Side-chain changes in a minibinder against a Methanoculleus DUF7669 domain-containing protein

The target was the DUF7669 domain-containing protein from Methanoculleus, possibly a single domain of it.

Target sequence: MVMVTHREILHAARLLVEITGNNEFTPEEIIVVLKCAGSSHPETDIRTEMRRCSVDSPKHHYTTYDYFEDIGRGRYRLIEKGL

Starting binder sequence: SSVAKISAKVKEITRAAREIFREVVKIIRQNKNGDGDNSDEETEEIRRILSRIRQLIREIEEILKKDLSPKDRKLLRKIKRLLKNLIEVVEELL

Co-folded model of the target and the binder:
């Protein structure tokens, strides 16, 4: 079994930002993009990995996953390393 | 001018794709709990969204025939691929 990776999530976020023209997205949007790409990863795994990619999260992996910022109300944005 | 009209059309397509995508996310979220037969109203809504997706794909195919910047061409191809994959995901709700 292959766990969802931070790179898959980053690529989905970059696609969303590029398509919408807006640097803001939700986990639900990421989950749909990954499903469209053929992913069968559980939603809970995706949500957990997104938190690990967020600099503001207690689950954040500070040296590798500095892609997102939690901007409140279940929304995230790409920051420097994720842009 | 022709260049300005093409740029405006690309922006219009991108906004339409964003609206469709957000609507699909909402419908998937709403449909998540009840995986039995949809009501006639729900089925009609799903079919309407599929029709909008297919129409937008046709519009993208037409504008891809025109002289687009490399950036716009890449963006529209990404949108088209996403929309085609959305059809498969949304059709599973029927």
């Amino acid at each position: 079994m292959v766990m969802v990776t931070h790179r898959e999530i980053l690529h989905a976020a970059r696609l969303l930002v590029e398509i919408t023209g807006n640097n803001e997205f939700t986990p639900e949007e990421i989950i749909v993009v990954l499903k469209c790409a053929g992913s069968s990863h559980p939603e809970t795994d995706i949500r957990t990995e997104m938190r690990r990619c967020s600099v503001d999260s207690p689950k954040h992996h500070y040296t590798t996953y500095d892609y997102f910022e939690d901007i409140g109300r279940g929304r995230y944005r790409l920051i420097e390393k994720g842009l | 001018s022709s260049v300005a009209k093409i740029s405006a059309k690309v922006k219009e397509i991108t906004r339409a794709a964003r609206e469709i995508f957000r609507e699909v996310v909402k419908i998937i979220r709403q449909n998540k709990n009840g995986d039995g037969d949809n009501s006639d109203e729900e089925t009609e809504e799903i079919r309407r969204i599929l029709s909008r997706i297919r129409q937008l794909i046709r519009e993208i195919e037409e504008i891809l025939k025109k002289d687009l910047s490399p950036k716009d061409r890449k963006l529209l191809r990404k949108i088209k691929r996403l929309l085609k994959n959305l059809i498969e995901v949304v059709e599973e709700l029927l």

All structures and binding outcomes described here were predicted by computation, not measured.

(1) The p.Val25Trp and p.Val89Ala variant was predicted to bind much more weakly than the running best, at this point the starting design. Val25, on the binder's first helix, had rested against target Glu28, Glu29 and Val32, while Val89, on the third helix, had met target Lys35 and Cys36. The variant could not be placed reliably on the target. Tryptophan may have crowded one site or alanine left a gap at the other, but the two effects could not be separated.

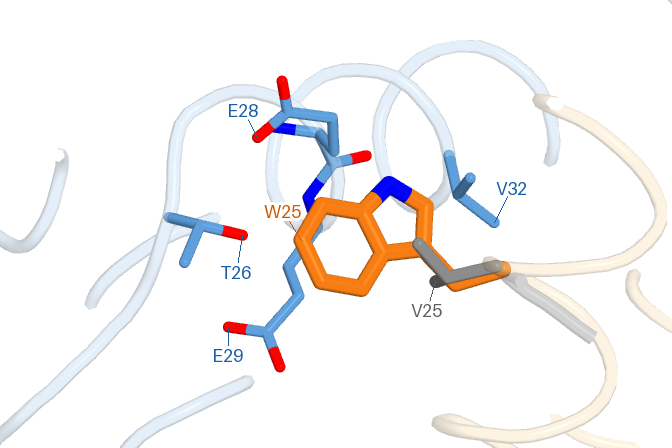
The p.Val25Trp change, laid onto the earlier design's pose near target Thr26, Glu28, Glu29 and Val32, with the old side chain gray, the new one orange and target residues blue. Throughout, dashed lines are the polar contacts of just the one model drawn; the text follows the consensus of the predictions, so the two can differ.

(2) The p.Glu23Ala change was computed to be about neutral for binding. Neither glutamate nor alanine at this first-helix position made lasting contact with the target, which probably explained why removing the charge mattered so little. The change was not kept.

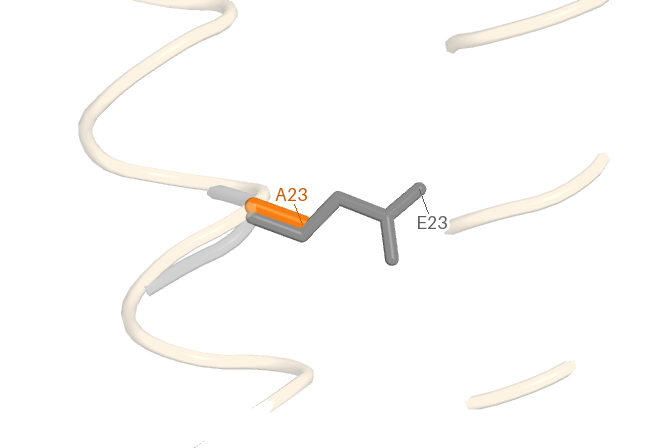
The p.Glu23Ala change, with no target residue close enough to be drawn.

(3) Variant p.Lys32Gln, modelled against the target, showed a large loss in predicted affinity. Lys32, on the binder's first helix, had formed a salt bridge with target Glu43, and glutamine made a hydrogen bond to the same residue instead. A neutral amide can donate a hydrogen bond to a carboxylate but cannot balance its charge, so the result suggested that the positive charge itself mattered here.

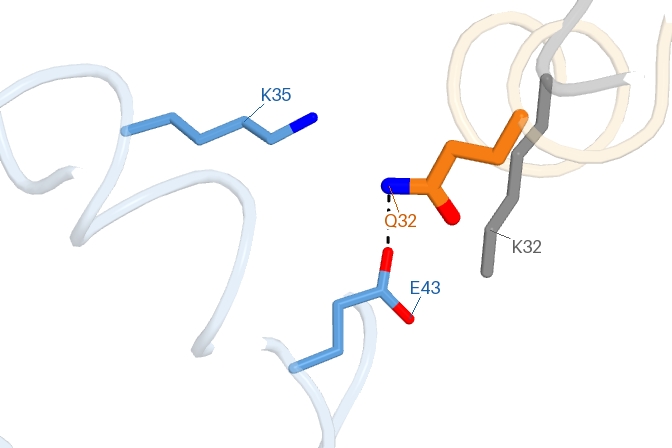
The p.Lys32Gln change beside target Lys35 and Glu43.

(4) For the p.Arg18Glu variant, expected binding was far weaker than the running best's. The binder's Arg18, in the first helix, had lain against target Thr20 and hydrogen-bonded to its backbone. With glutamate, no dependable binding pose emerged. Glutamate is shorter, oppositely charged and normally unable to donate a side-chain hydrogen bond, any of which could have undone that contact.

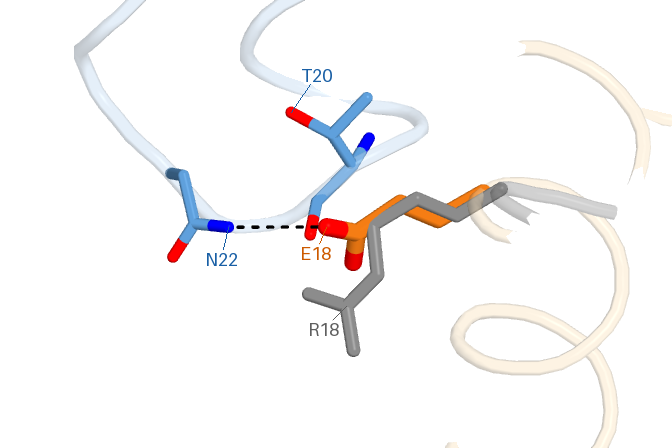
The p.Arg18Glu change beside target Thr20 and Asn22.

(5) The p.Phe21Val and p.Asn38Ala variant was predicted to bind far less tightly than the running best. The ring of the binder's Phe21, in the first helix, had covered a largely hydrophobic patch made by target Leu16, Glu29, Val32 and Val33. Asn38 lay in a binder loop with no stable target contact. The variant's position on the target was uncertain. Valine plausibly left the patch underfilled in this background, although an effect of the loop change could not be excluded.

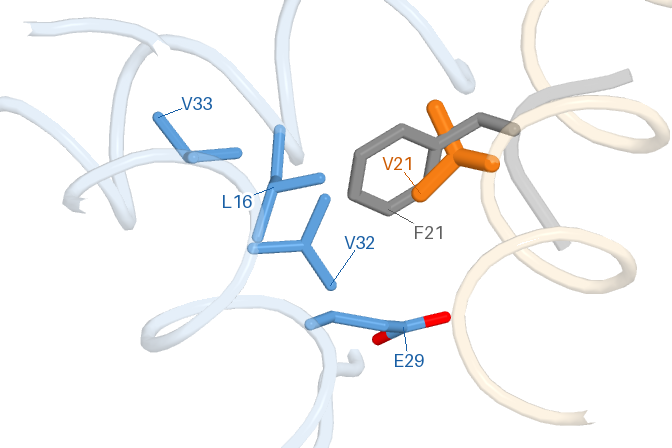
The p.Phe21Val change beside target Leu16, Glu29, Val32 and Val33.

(6) Together, the p.Phe21Pro and p.Arg22Glu changes hurt predicted binding severely, and the model settled on no reliable complex. The binder's Arg22 had sat near target Arg75, so glutamate might in principle have relieved a repulsion. Proline, however, removed the aromatic ring at position 21, and it lacks the backbone hydrogen that a residue in mid-helix needs. Any benefit from the charge reversal could have been hidden by that disruption.

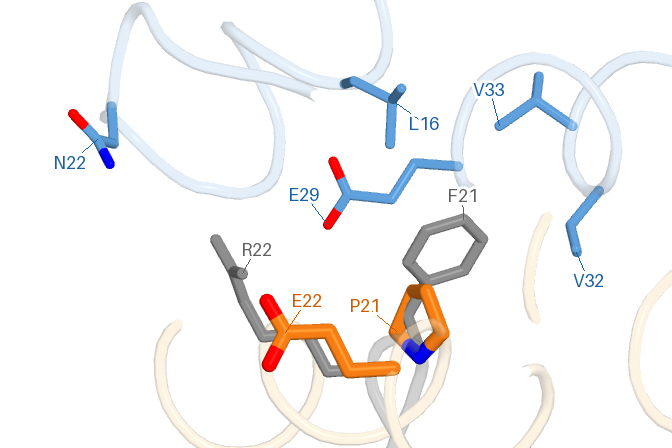
The p.Phe21Pro and p.Arg22Glu changes, laid onto the earlier design's pose near target Leu16, Asn22, Glu29, Val32 and Val33.

(7) The variant with p.Ile28Leu and p.Leu86Val, assessed against the target, gave a steep drop in computed affinity. The binder's Ile28, in the first helix, had touched target Val32, and its Leu86, in the third, had touched target Cys36. No trustworthy pose was found after the changes. Both preserved hydrophobic character, but valine has less reach than leucine and suits a helix less well, while leucine branches differently from isoleucine. Which change was responsible remained unknown.

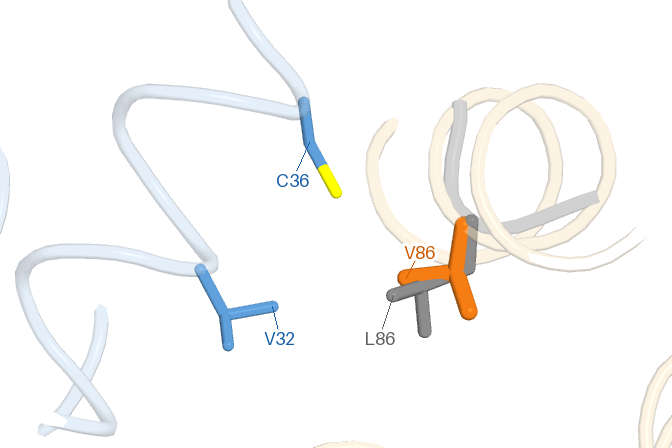
The p.Leu86Val change beside target Val32 and Cys36.

(8) With p.Arg18Ser and p.Phe21Tyr, binding was expected to be much weaker than the running best's, and the binder had no well-defined placement. Serine was probably too short to reach the backbone of target Thr20 as arginine had. Tyrosine kept the ring but added a hydroxyl that may have been awkward to bury near target Leu16 and Val33. Either change could have caused the loss.

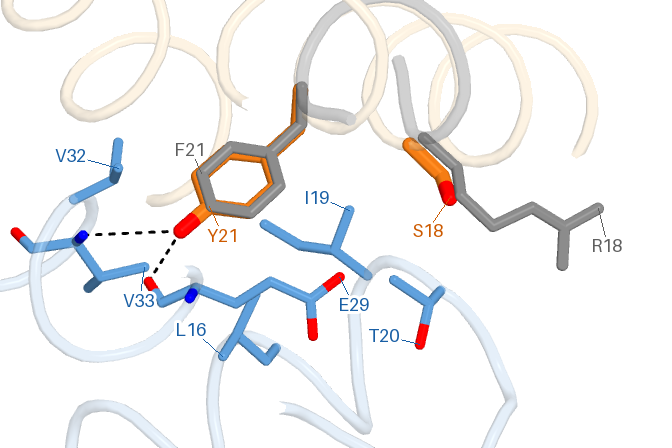
The p.Phe21Tyr and p.Arg18Ser changes near target Leu16, Ile19, Thr20, Glu29, Val32 and Val33.

(9) The p.Ile28Arg variant was predicted to bind more strongly than the running best. Isoleucine had touched only target Val32, whereas arginine lay along target Lys35 and formed a salt bridge with target Glu43, also the partner of the binder's Lys32. In this background, the longer reach and new charge pairing may have outweighed the repulsion from Lys35. The variant became the running best, and Arg28 was carried forward.

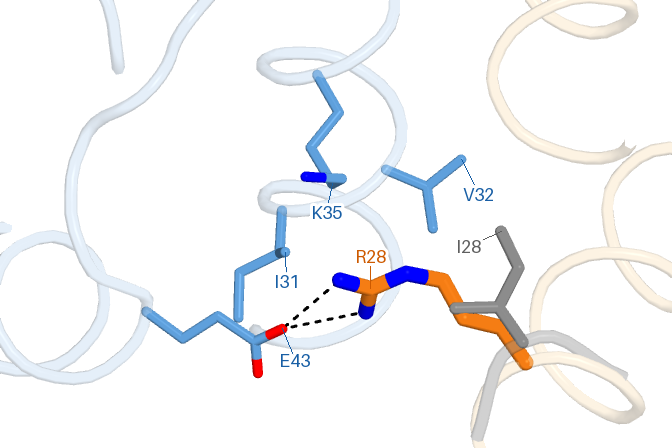
The p.Ile28Arg change beside target Ile31, Val32, Lys35 and Glu43.

(10) The p.Phe21Asn change was computed to hurt binding badly, leaving no credible pose. A small polar amide replaced the ring that had covered target Leu16, Glu29, Val32 and Val33. Because this change came alone, it showed that the binder depended on position 21 in this design, presumably for burying hydrophobic surface.

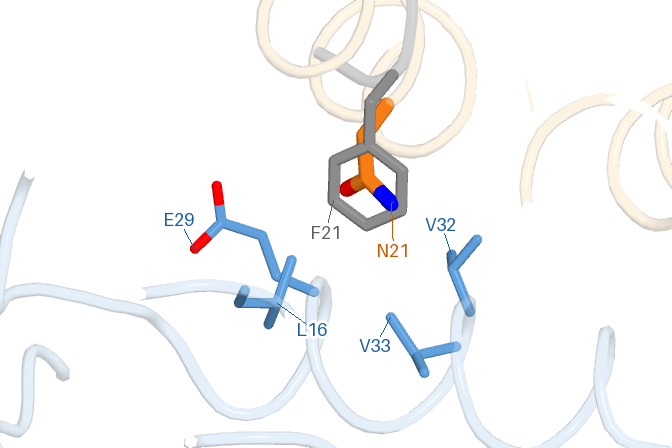
The p.Phe21Asn change beside target Leu16, Glu29, Val32 and Val33.

(11) Modelled against the target, the p.Thr14Asp and p.Arg18Asn variant showed a large loss of affinity. At binder position 14, in the first helix, aspartate only grazed target Ile19, as threonine had. Asn18 still touched target Thr20 but lacked arginine's hydrogen bond to its backbone. That missing bond fitted the earlier results at position 18, though the new negative charge at position 14 may also have contributed.

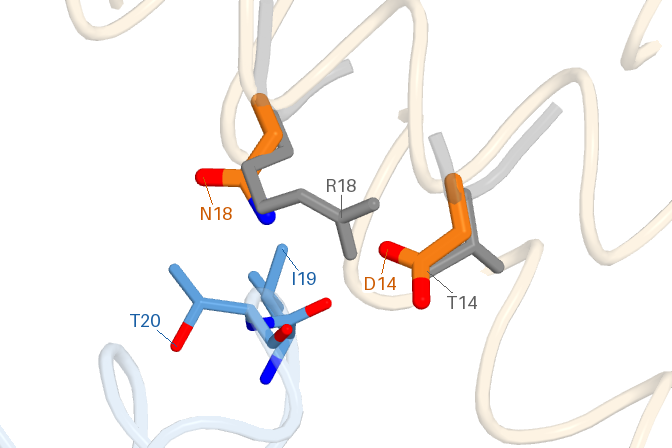
The p.Arg18Asn and p.Thr14Asp changes beside target Ile19 and Thr20.

(12) For the p.Phe21Val and p.Leu82Phe variant, expected binding was stronger than the running best's. Val21 retained only the contact with target Glu29. On the binder's third helix, Phe82 kept leucine's contacts with target Ile19 and Cys36 and also reached Val33, which Phe21 had previously covered. Elsewhere, binder Thr14 settled against target Ile19 and Thr20, and binder Arg18 reached target Asn22, while binder Val25 lost touch with target Val32. Since p.Phe21Val had fared poorly in variant 5, the new ring appeared to compensate from the neighbouring helix. Both changes were carried forward in the new running best.

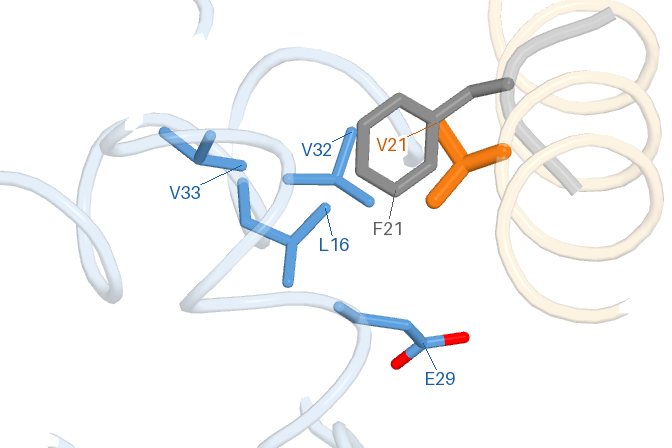
The p.Phe21Val change beside target Leu16, Glu29, Val32 and Val33.

(13) The p.Arg28Gln and p.Ile79Met variant was predicted to bind on a par with the running best and was not adopted. Gln28 gave up the salt bridge to target Glu43 and merely brushed target Val32 and Lys35. Met79, on the third helix, touched target Ile19 as isoleucine had. Binder Lys78 gained contact with target Leu15, and binder Thr14 lost contact with target Ile19. The salt bridge from position 28 was therefore dispensable in this combination, perhaps because relief of the repulsion from Lys35, or the altered packing, offset its loss.

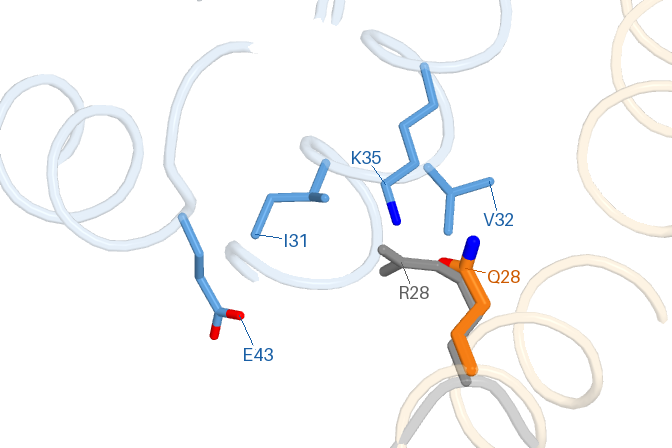
The p.Arg28Gln change beside target Ile31, Val32, Lys35 and Glu43.

(14) The p.Thr14Gln and p.Ser69Thr changes were roughly neutral for predicted binding, and neither was kept. Gln14 preserved the contacts with target Ile19 and Thr20 and added a hydrogen bond to the backbone of target Glu18. Binder position 69, in a loop, had no lasting target contact with either residue. The extra bond brought no evident gain, possibly because it only replaced one with water.

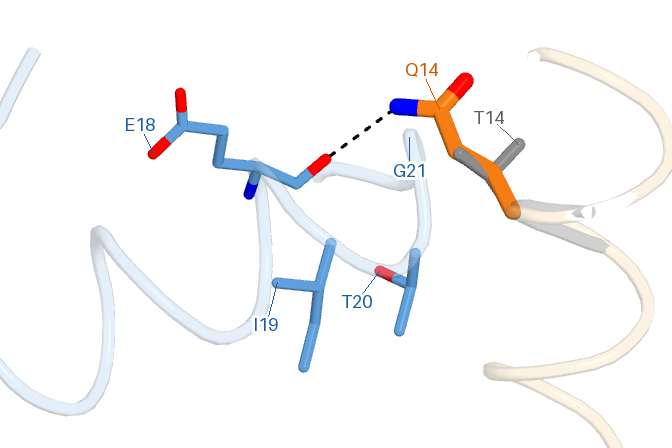
The p.Thr14Gln change beside target Glu18, Ile19, Thr20 and Gly21.

(15) Variant p.Ser1Asn, evaluated against the target, showed essentially no change in computed affinity and was set aside. The binder's first residue made no steady contact with the target before or after. A salt bridge between binder Arg29 and target Glu28 disappeared, for no obvious reason and at no apparent cost.

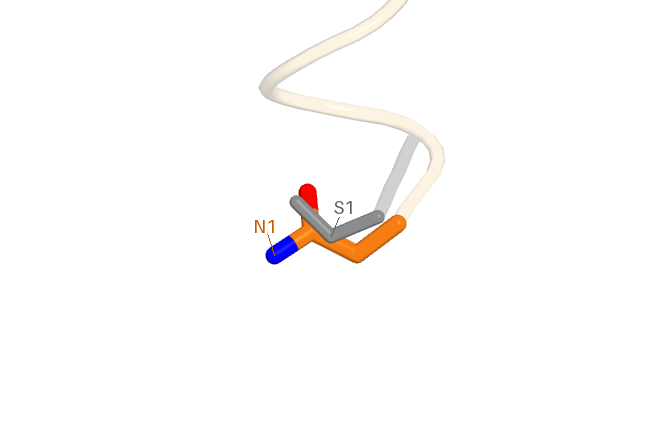
The p.Ser1Asn change, with no target residue near enough to be shown.

(16) For the p.Phe82Leu variant, binding was expected to be far weaker than the running best's. Leucine still touched target Ile19 and Cys36 but no longer reached Val33. Binder Thr14 also lost target Ile19, and binder Arg18 lost its hydrogen bond to the target Thr20 backbone. This reversal isolated the value of Phe82 alongside Val21. With no ring at either position, the hydrophobic patch was probably underfilled, loosening nearby contacts too.

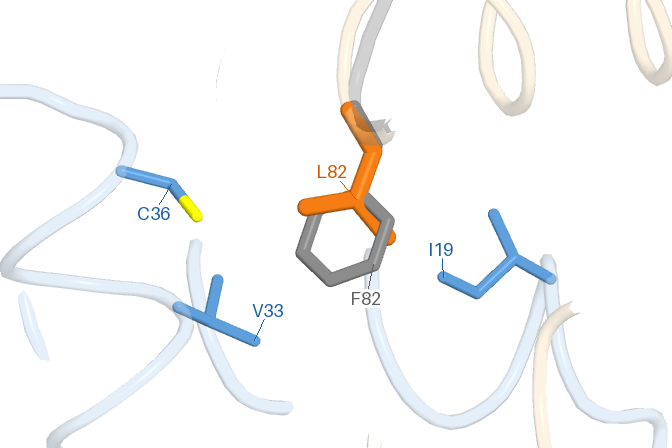
The p.Phe82Leu change beside target Ile19, Val33 and Cys36.

(17) The p.Arg28Trp and p.Lys78Glu variant was predicted to bind more weakly than the running best. Trp28 spread across target Ile31, Val32, Lys35 and Glu43 but could form no salt bridge. On the third helix, Lys78 had paired with target Glu18, whereas Glu78 touched target Leu15 and put a negative charge next to Glu18. As variant 13 had tolerated a neutral residue at position 28, the charge reversal was the likelier cause, although tryptophan's bulk could not be ruled out.

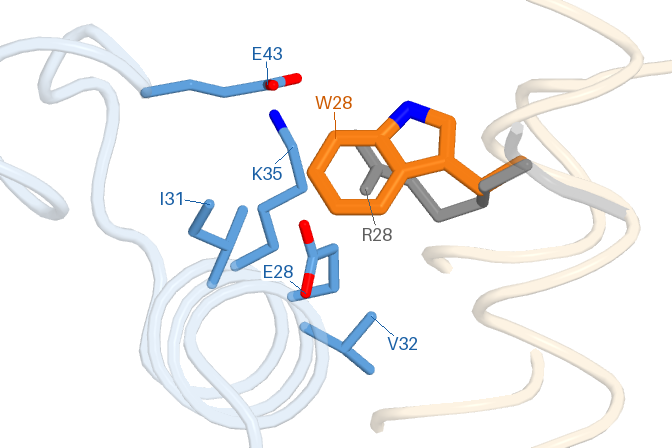
The p.Arg28Trp change beside target Glu28, Ile31, Val32, Lys35 and Glu43.

(18) The p.Arg22Trp and p.Ile79His changes sharply reduced predicted binding, and the complex could not be modelled with confidence. The binder's Arg22 had only skimmed target Asn22 and Glu29, while its Ile79 had sat against target Ile19. Polar histidine may have suited that hydrophobic contact less well than isoleucine or methionine, or tryptophan may have crowded the edge of the interface.

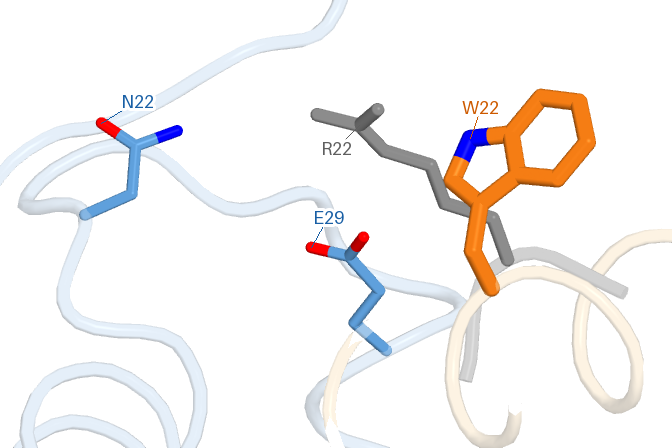
The p.Arg22Trp change beside target Asn22 and Glu29.

(19) Variant p.Asn85His, modelled against the target, left predicted affinity about the same and was not retained. Asn85, on the binder's third helix, had touched target Cys36 and hydrogen-bonded to its backbone. Histidine kept the contact without the bond, suggesting that the bond contributed little or that the ring made up for it.

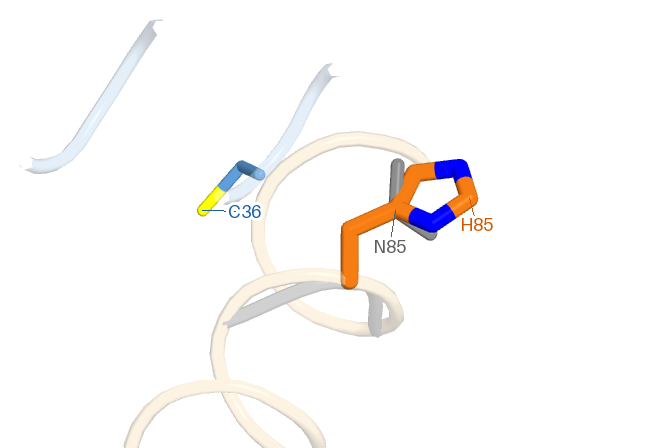
The p.Asn85His change beside target Cys36.

The best design overall was variant 12, carrying p.Phe21Val, p.Ile28Arg and p.Leu82Phe. It had a confidently modelled interface and was predicted to bind far more strongly than the starting design.

Final binder sequence: SSVAKISAKVKEITRAAREIVREVVKIRRQNKNGDGDNSDEETEEIRRILSRIRQLIREIEEILKKDLSPKDRKLLRKIKRFLKNLIEVVEELL

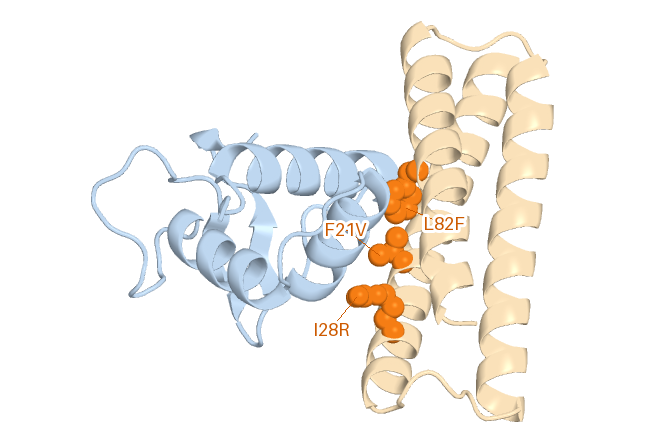
The whole final complex, with the target pale blue, the binder pale orange and the side chains that differ from the start as orange spheres.

For this target, the predictions favored a binder whose first and third helices covered the hydrophobic surface around target Ile19, Val32, Val33 and Cys36. They favored an aromatic ring reaching Val33, best supplied by binder Phe82 paired with a small Val21. Binder Val24, Val25, Ile79, Leu86 and Val89 provided the surrounding nonpolar contacts, though none was changed alone.

Around that core, the predictions favored long, positively charged side chains on the binder: Arg18 to reach the target Thr20 backbone, Lys32 to pair with target Glu43 and, less certainly, Lys78 to pair with target Glu18. Arginine improved on isoleucine at binder position 28, although glutamine did about as well when accompanied by Met79.

The predictions argued against leaving both binder positions 21 and 82 without a ring, neutralizing Lys32, or placing a short or acidic residue at position 18. Proline in the first helix and an acid facing target Glu18 also appeared unfavorable, on the evidence of paired changes. Neither an added hydrogen bond from position 14 nor the changes at positions 1, 23 and 69, which made no steady target contact, offered a predicted gain.